The target is a DUF5615 family PIN-like protein from an uncultured Jannaschia species.

Target sequence: MKLLFDQNLGHRLPLRLADLFPGSTQVRLIDLDRAPDTDIWENAAQEGFAIATRDVDLAEIATLRGAPPLVVWLRGGNSSTAAVEAALRARYVDIVAAEESGAACVEVWW

Starting binder sequence: QPLFLDLSEDTEPGAVYNIIYDANGNIIRVSMSLLEPLPGESEAEQRRRERRVFRRFLRRLRRRLRRRQ

Folding the sequences together gives this model.
């Protein structure tokens, strides 16, 4: 599976996670960093991304509209690139299973 | 309509939790792992601590979900 990272997540995350999430990118790299949440959501659905975000509004859209796309909602207090990478690696198997089962949202805490 | 819970007081330092929701906002899976062992902690000891931490978290989560119903 591939992730679209929102603008509040480190721009190096796609490369750092390329072993588990090949083909990932960040909204700034595809000129969506200033787009409304609904445009990000629709682009992810069209291009086959799951969305990785810290934004509750995207998580709410997911539980109202359903997948695709899966929304991975990241709620760790430590939002460093390393902490986000570690959290995604730690929950990788469950995140993949969630996408395969057609889940709407994975909330991740640390 | 389900509200997302504030679980910040229910988490253990060094643990990563996930909650998986279906298309209707229902919780269908809860999971946790510890990122690092404590100093001197064996793998088996870390797994036992992980189970204790997770059971405590599930009890608290179930109580909070009941209060909202």
């Amino acid at each position: 599976m591939k992730l679209l990272f929102d603008q509040n997540l480190g721009h190096r995350l796609p490369l750092r996670l390329a072993d588990l999430f090949p083909g990932s990118t960040q909204v700034r790299l595809i000129d969506l960093d200033r787009a409304p949440d609904t445009d990000i959501w629709e682009n992810a659905a069209q291009e086959g991304f799951a969305i990785a975000t810290r934004d509750v509004d995207l998580a709410e859209i997911a539980t109202l509209r359903g997948a695709p796309p899966l929304v991975v909602w990241l709620r760790g207090g430590n939002s460093s690139t390393a902490a986000v990478e570690a959290a995604l690696r730690a929950r990788y198997v469950d995140i993949v299973a969630a996408e395969e089962s057609g889940a709407a949202c994975v909330e991740v805490w640390w | 309509q389900p509200l997302f819970l504030d679980l910040s007081e229910d988490t253990e330092p060094g643990a990563v939790y996930n909650i998986i929701y279906d298309a209707n906002g229902n919780i269908i899976r809860v999971s946790m792992s510890l990122l690092e062992p404590l100093p001197g902690e064996s793998e088996a000891e870390q797994r036992r601590r992980e189970r204790r931490v997770f059971r405590r978290f599930l009890r608290r989560l179930r109580r909070r979900l009941r209060r909202r119903q």

All structures, and every gain, loss or tie described here, are computed rather than measured.

## Variant 1: N18H

The binder change N18H scores far below the starting design, which serves as the reference. N18, on the binder's first strand, hydrogen-bonds to target R91 and rests against it. With histidine, the binder has no reliably predicted placement, so the contacts cannot explain the loss.

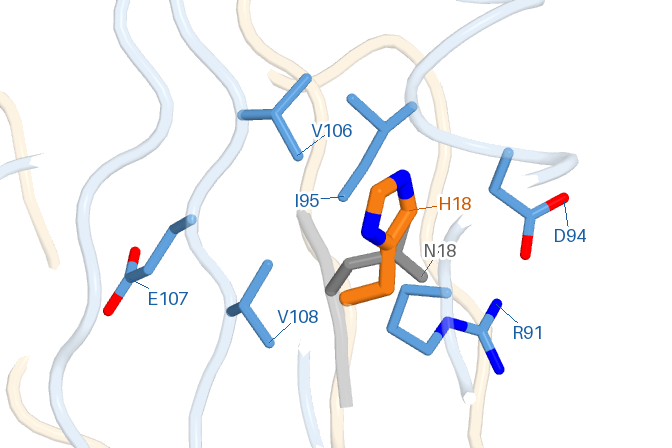
N18H near target R91, D94 and V106, with the old side chain gray, the new one orange and target residues blue. The close-ups each come from a single predicted structure, whose polar contacts are dashed; the text counts only contacts that most of the models share.

## Variant 2: L5R and L35M

Together, these loop changes fall far below the reference. Binder position 5 keeps its backbone hydrogen bond to target R75, and M35 fits more closely against target A86 and A90. However, binder F4 loses target V56 and A59. Placing arginine near another arginine may disturb this loop, though neither change is tested alone.

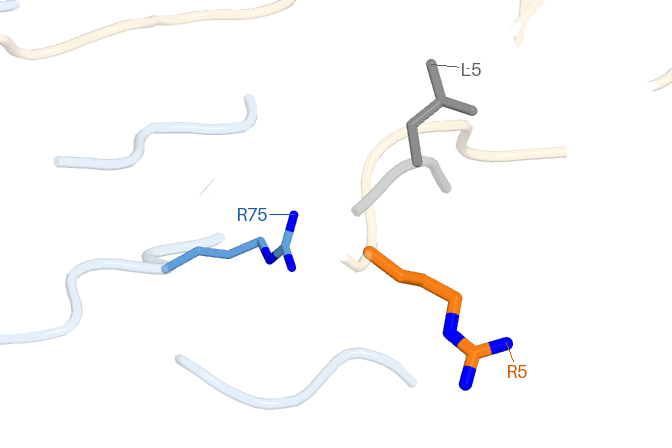
L5R beside target R75.

## Variant 3: A15I and Y21N

This pair also scores far below the reference. Binder A15 only grazes target W109 and W110, whereas Y21 pairs its backbone with target A104 and C105, lies against C105 and hydrogen-bonds to E107. The variant's placement is uncertain. Losing the tyrosine ring is a plausible cause, but A15I may contribute.

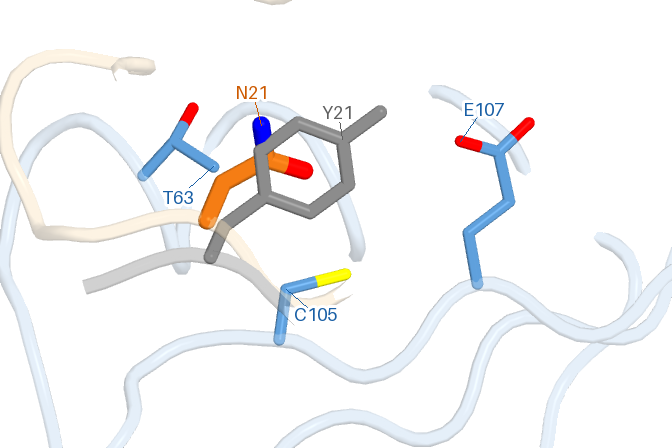
Y21N, laid onto the reference pose, near target T63, C105 and E107.

## Variant 4: R29L

R29L scores level with the reference and is not kept. On the binder's second strand, leucine gives up the salt bridge to target D94, while binder N18 gains a hydrogen bond to that aspartate. The salt bridge appears dispensable, perhaps because another polar group can step in.

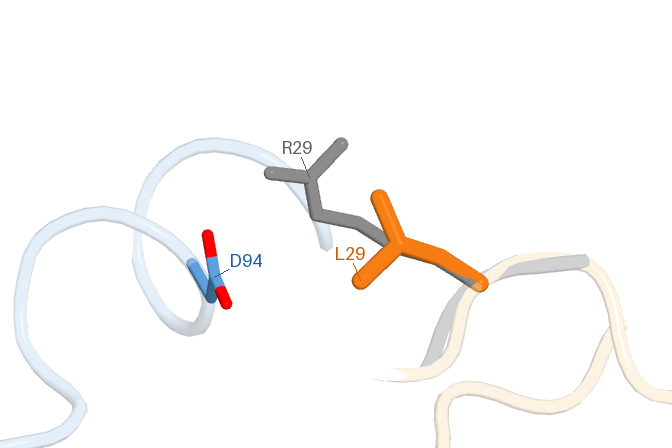
R29L beside target D94.

## Variant 5: A15D

A15D drops the design far below the reference. Both residues only brush target W109 and W110, although neighboring binder V16 loses W110. Aspartate is poorly suited to strands and may unsettle this one, but the contacts alone do not account for so large a loss.

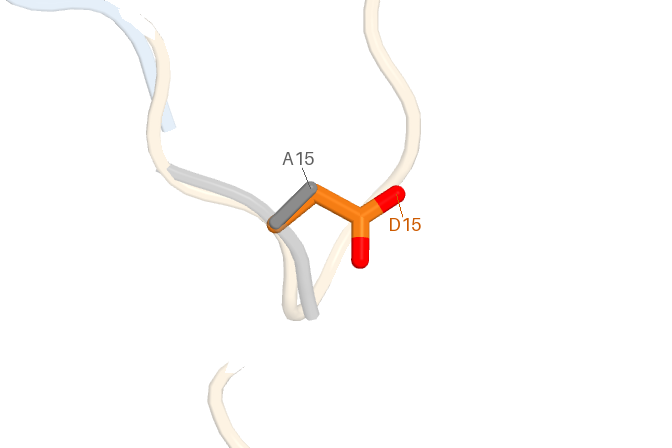
A15D, with no target residue close enough to be drawn.

## Variant 6: N18E and R29G

The combination roughly ties with the reference, which stays. Binder E18 forms a salt bridge with target R91 and reaches V106, but also approaches the negative charge of target D94. Binder G29 has no lasting target contact. Attraction and repulsion may offset each other here.

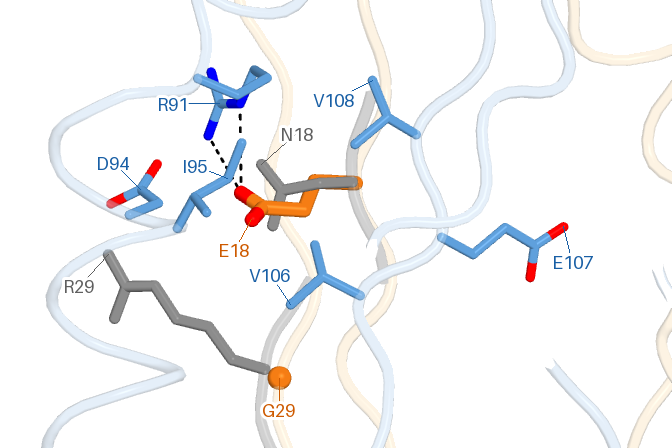
N18E and R29G near target R91, D94 and V106.

## Variant 7: F4P and L7V

These changes score about even with the reference and are set aside. Binder F4 covers target V56, A59, E60 and W73, of which proline retains only W73. Binder V7 still meets target W109, as leucine did. Binder I19 and F57 now also reach W109, possibly compensating for the missing ring.

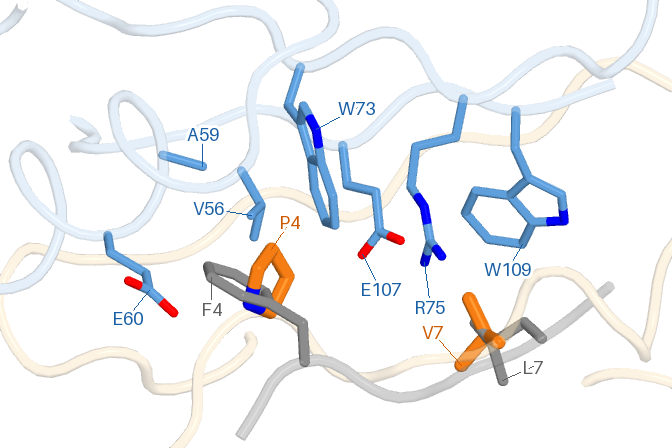
F4P and L7V with target V56, A59, E60, W73 and W109.

## Variant 8: Y21I and G25T

The variant lands far below the reference, with no dependable placement on the target. It removes the binder tyrosine that contacts target C105 and E107, and puts a branched side chain on a loop glycine near target T63. The loss echoes variant 3 and suggests that Y21 matters, although both variants carry a second change.

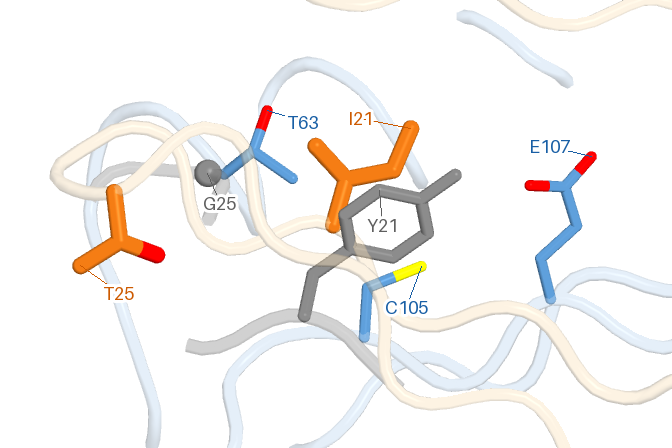
Y21I and G25T, laid onto the reference pose, near target T63, C105 and E107.

## Variant 9: T11R and M32R

Adding these arginines puts the design far below the reference. Binder T11 rests on target W109 from a loop, and M32, on the second strand, just reaches target R91. More positive charge near R91 could be unfavorable, but the prediction is too unsettled to show which change is responsible.

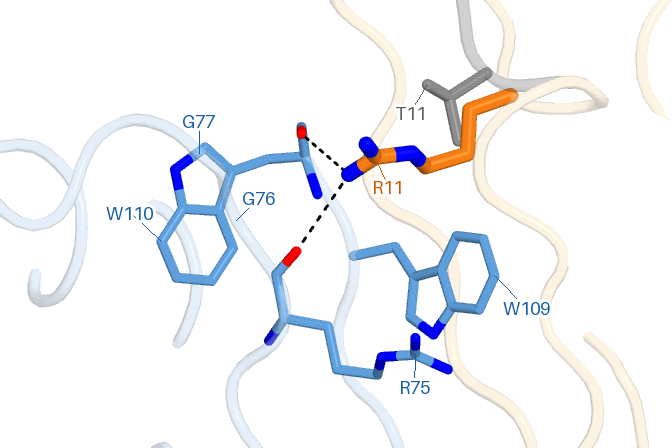
T11R near target R75, W109 and W110.

## Variant 10: F4Y and Y17M

The result is a score far below the reference. Binder M17 preserves the backbone pairing with target W109 and adds side-chain contact there. Binder Y4 leaves the patch that phenylalanine covered, only skimming target W73 and R75. Its hydroxyl may fit poorly, but proline gave up much of that patch without a net loss, so Y17M remains suspect too.

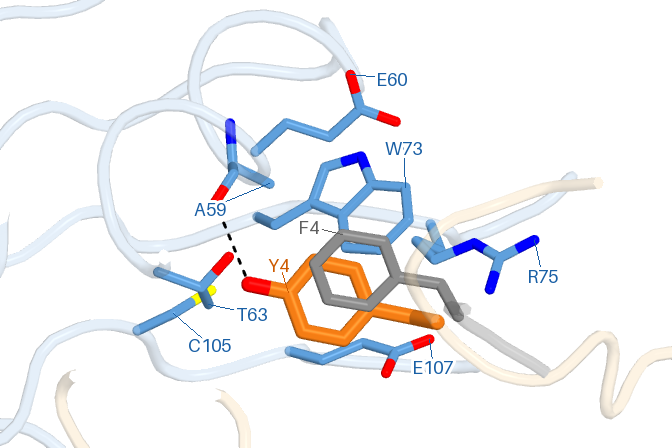
F4Y near target A59, E60, W73 and R75.

## Variant 11: I20V and A23V

With these changes the score is essentially unchanged, and the reference stands. Binder V20 contacts target A98 and V106 just as isoleucine does, while V23 settles against target G66. Either branched, nonpolar side chain seems adequate at position 20.

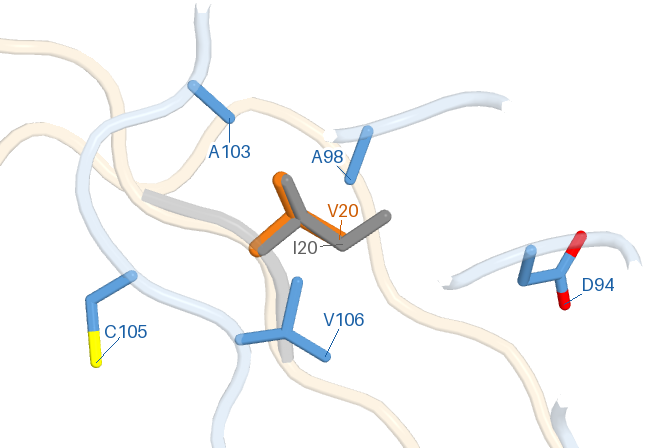
I20V beside target A98 and V106.

## Variant 12: S33F

S33F alone scores far below the reference. Serine, on the binder's second strand, hydrogen-bonds to target R91, whereas phenylalanine lies against target A90 and R91 without that bond. A small polar group apparently serves this site better than added nonpolar surface.

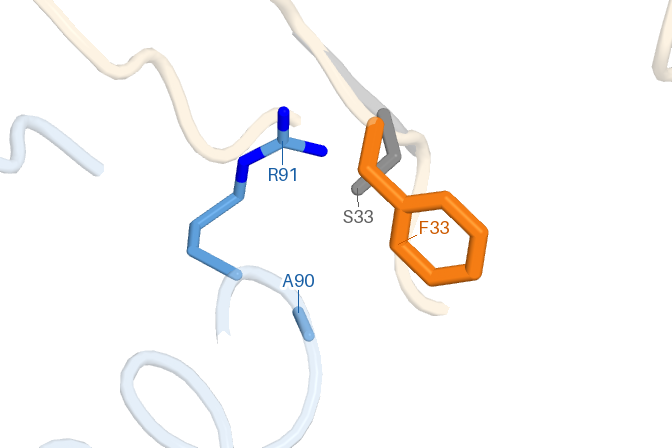
S33F beside target A90 and R91.

## Variant 13: F4Q and R29H

This variant scores above the reference and replaces it. Binder Q4 makes only glancing contact with target V56 and E60, and H29 scarcely reaches target D94. Meanwhile, binder L3 moves onto target A59, E60 and T63, partly taking over from phenylalanine. That rearrangement may help, but the gain cannot be assigned to either change.

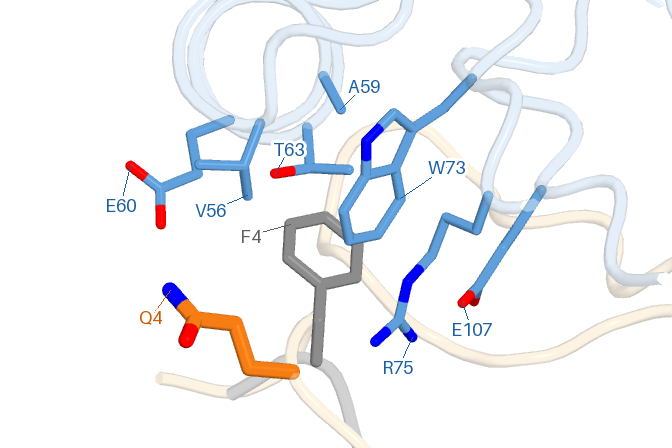
F4Q near target V56, A59, E60, T63 and W73.

## Variant 14: G25W

G25W lifts the score above the reference and is carried forward. The binder's loop glycine hardly touched target T63, but tryptophan spreads across target A62, T63, A104 and C105. Its broad ring probably helps by covering small side chains where a target helix meets a strand. Elsewhere, binder T11 regains target W109 and also meets W110.

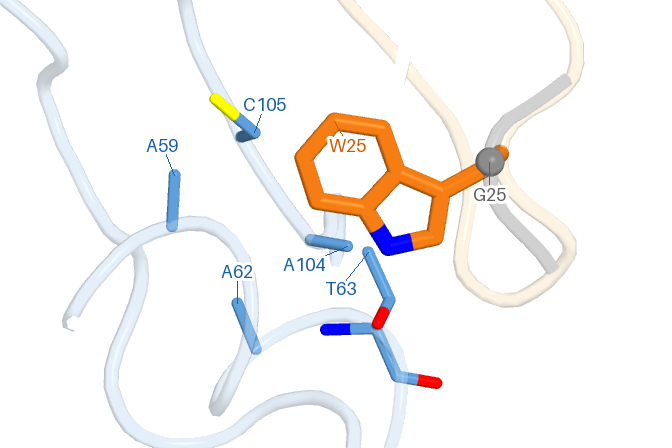
G25W beside target A62, T63, A104 and C105.

## Variant 15: Q4F and N18Y

The pair scores above the reference and becomes the new one. Binder Q4 had no persistent target contact, and the restored phenylalanine covers target V56, A59, E60, T63 and W73. Binder Y18 gives up asparagine's hydrogen bonds to target R91 and D94. Instead it lies against target A87, R91 and V108 and hydrogen-bonds to the A87 backbone, a reach histidine would lack. Both rings plausibly help, but their contributions are not separated.

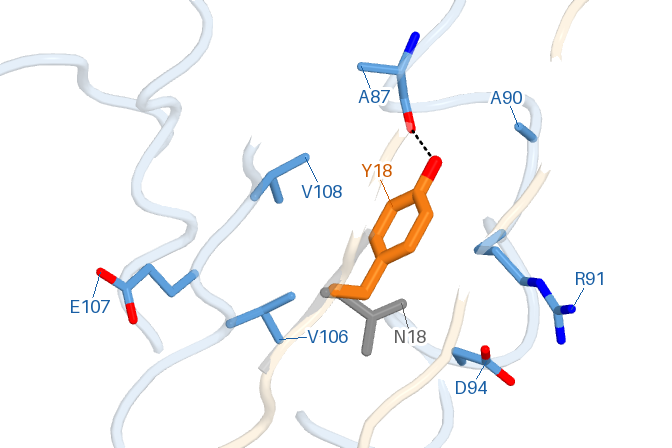
N18Y near target A87, R91, D94 and V108.

## Variant 16: S8F and A15F

These phenylalanines send the score far below the reference. Binder S8 and A15 both sit at the fringe of target W109, and the variant has no trustworthy placement. Bulky rings may crowd the binder's loop and the start of its first strand.

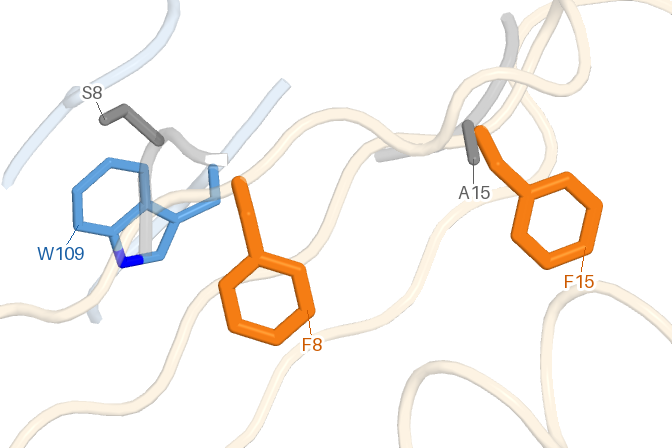
S8F and A15F, laid onto the reference pose, near target W109.

## Variant 17: D6W and L7E

Far below the reference is where this loop variant scores. Binder W6 gains contact with target W109 and a backbone hydrogen bond to target R75, but E7 abandons leucine's contact with W109. Binder F4 also loses target A59, E60 and T63. The new ring apparently cannot make up for this disruption.

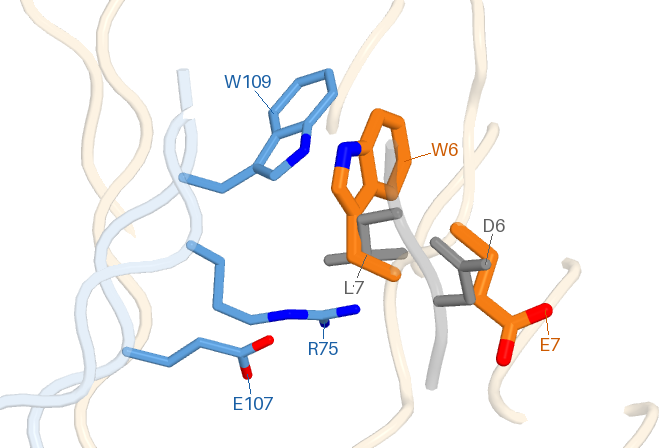
D6W and L7E near target R75, E107 and W109.

## Variant 18: S8I

On its own, S8I scores far below the reference and leaves the binder's placement in doubt. Serine makes little contact with target W109, so lost contacts are an unlikely explanation. As in variant 16, a larger nonpolar residue may be incompatible with the loop's shape.

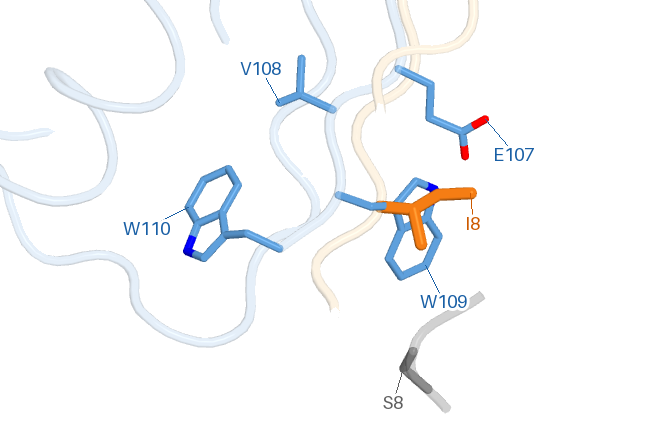
S8I, laid onto the reference pose, near target E107, V108, W109 and W110.

## What the target favors

The best design is variant 15, which scores far above the start and has a confidently predicted interface. It carries N18Y, G25W and R29H, with F4 restored.

Final binder sequence: QPLFLDLSEDTEPGAVYYIIYDANWNIIHVSMSLLEPLPGESEAEQRRRERRVFRRFLRRLRRRLRRRQ

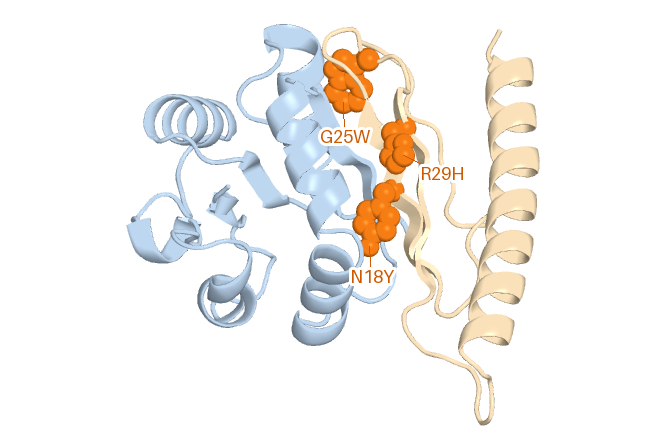
The final complex, with the target pale blue, the binder pale orange and side chains that differ from the start as orange spheres.

The predictions favor a binder strand that pairs with the target's own: binder Y17 with target W109, I19 with E107, and Y21 with A104 and C105. Along it, they favor tyrosine at 21 and a branched nonpolar residue at 20, facing target A98 and V106.

Aromatic side chains flank this pairing. Tryptophan at binder position 25, covering target A62, T63, A104 and C105, has the clearest support. Binder F4 on the patch around target A59 and W73, and Y18 against target A87, R91 and V108, are supported as a pair. Binder L7 and T11 rest on target W109, and S33 supplies a small hydrogen-bonding partner for target R91. A salt bridge from binder position 29 to target D94 appears unnecessary.

The predictions disfavor the single binder changes S8I, A15D, N18H and S33F. Paired changes also caution against replacing Y21, enlarging A15, or adding charge at binder positions 5, 7, 11 and 32. Added bulk is favored where it has open target surface to cover, while binder positions 8, 15 and 33 seem best kept small.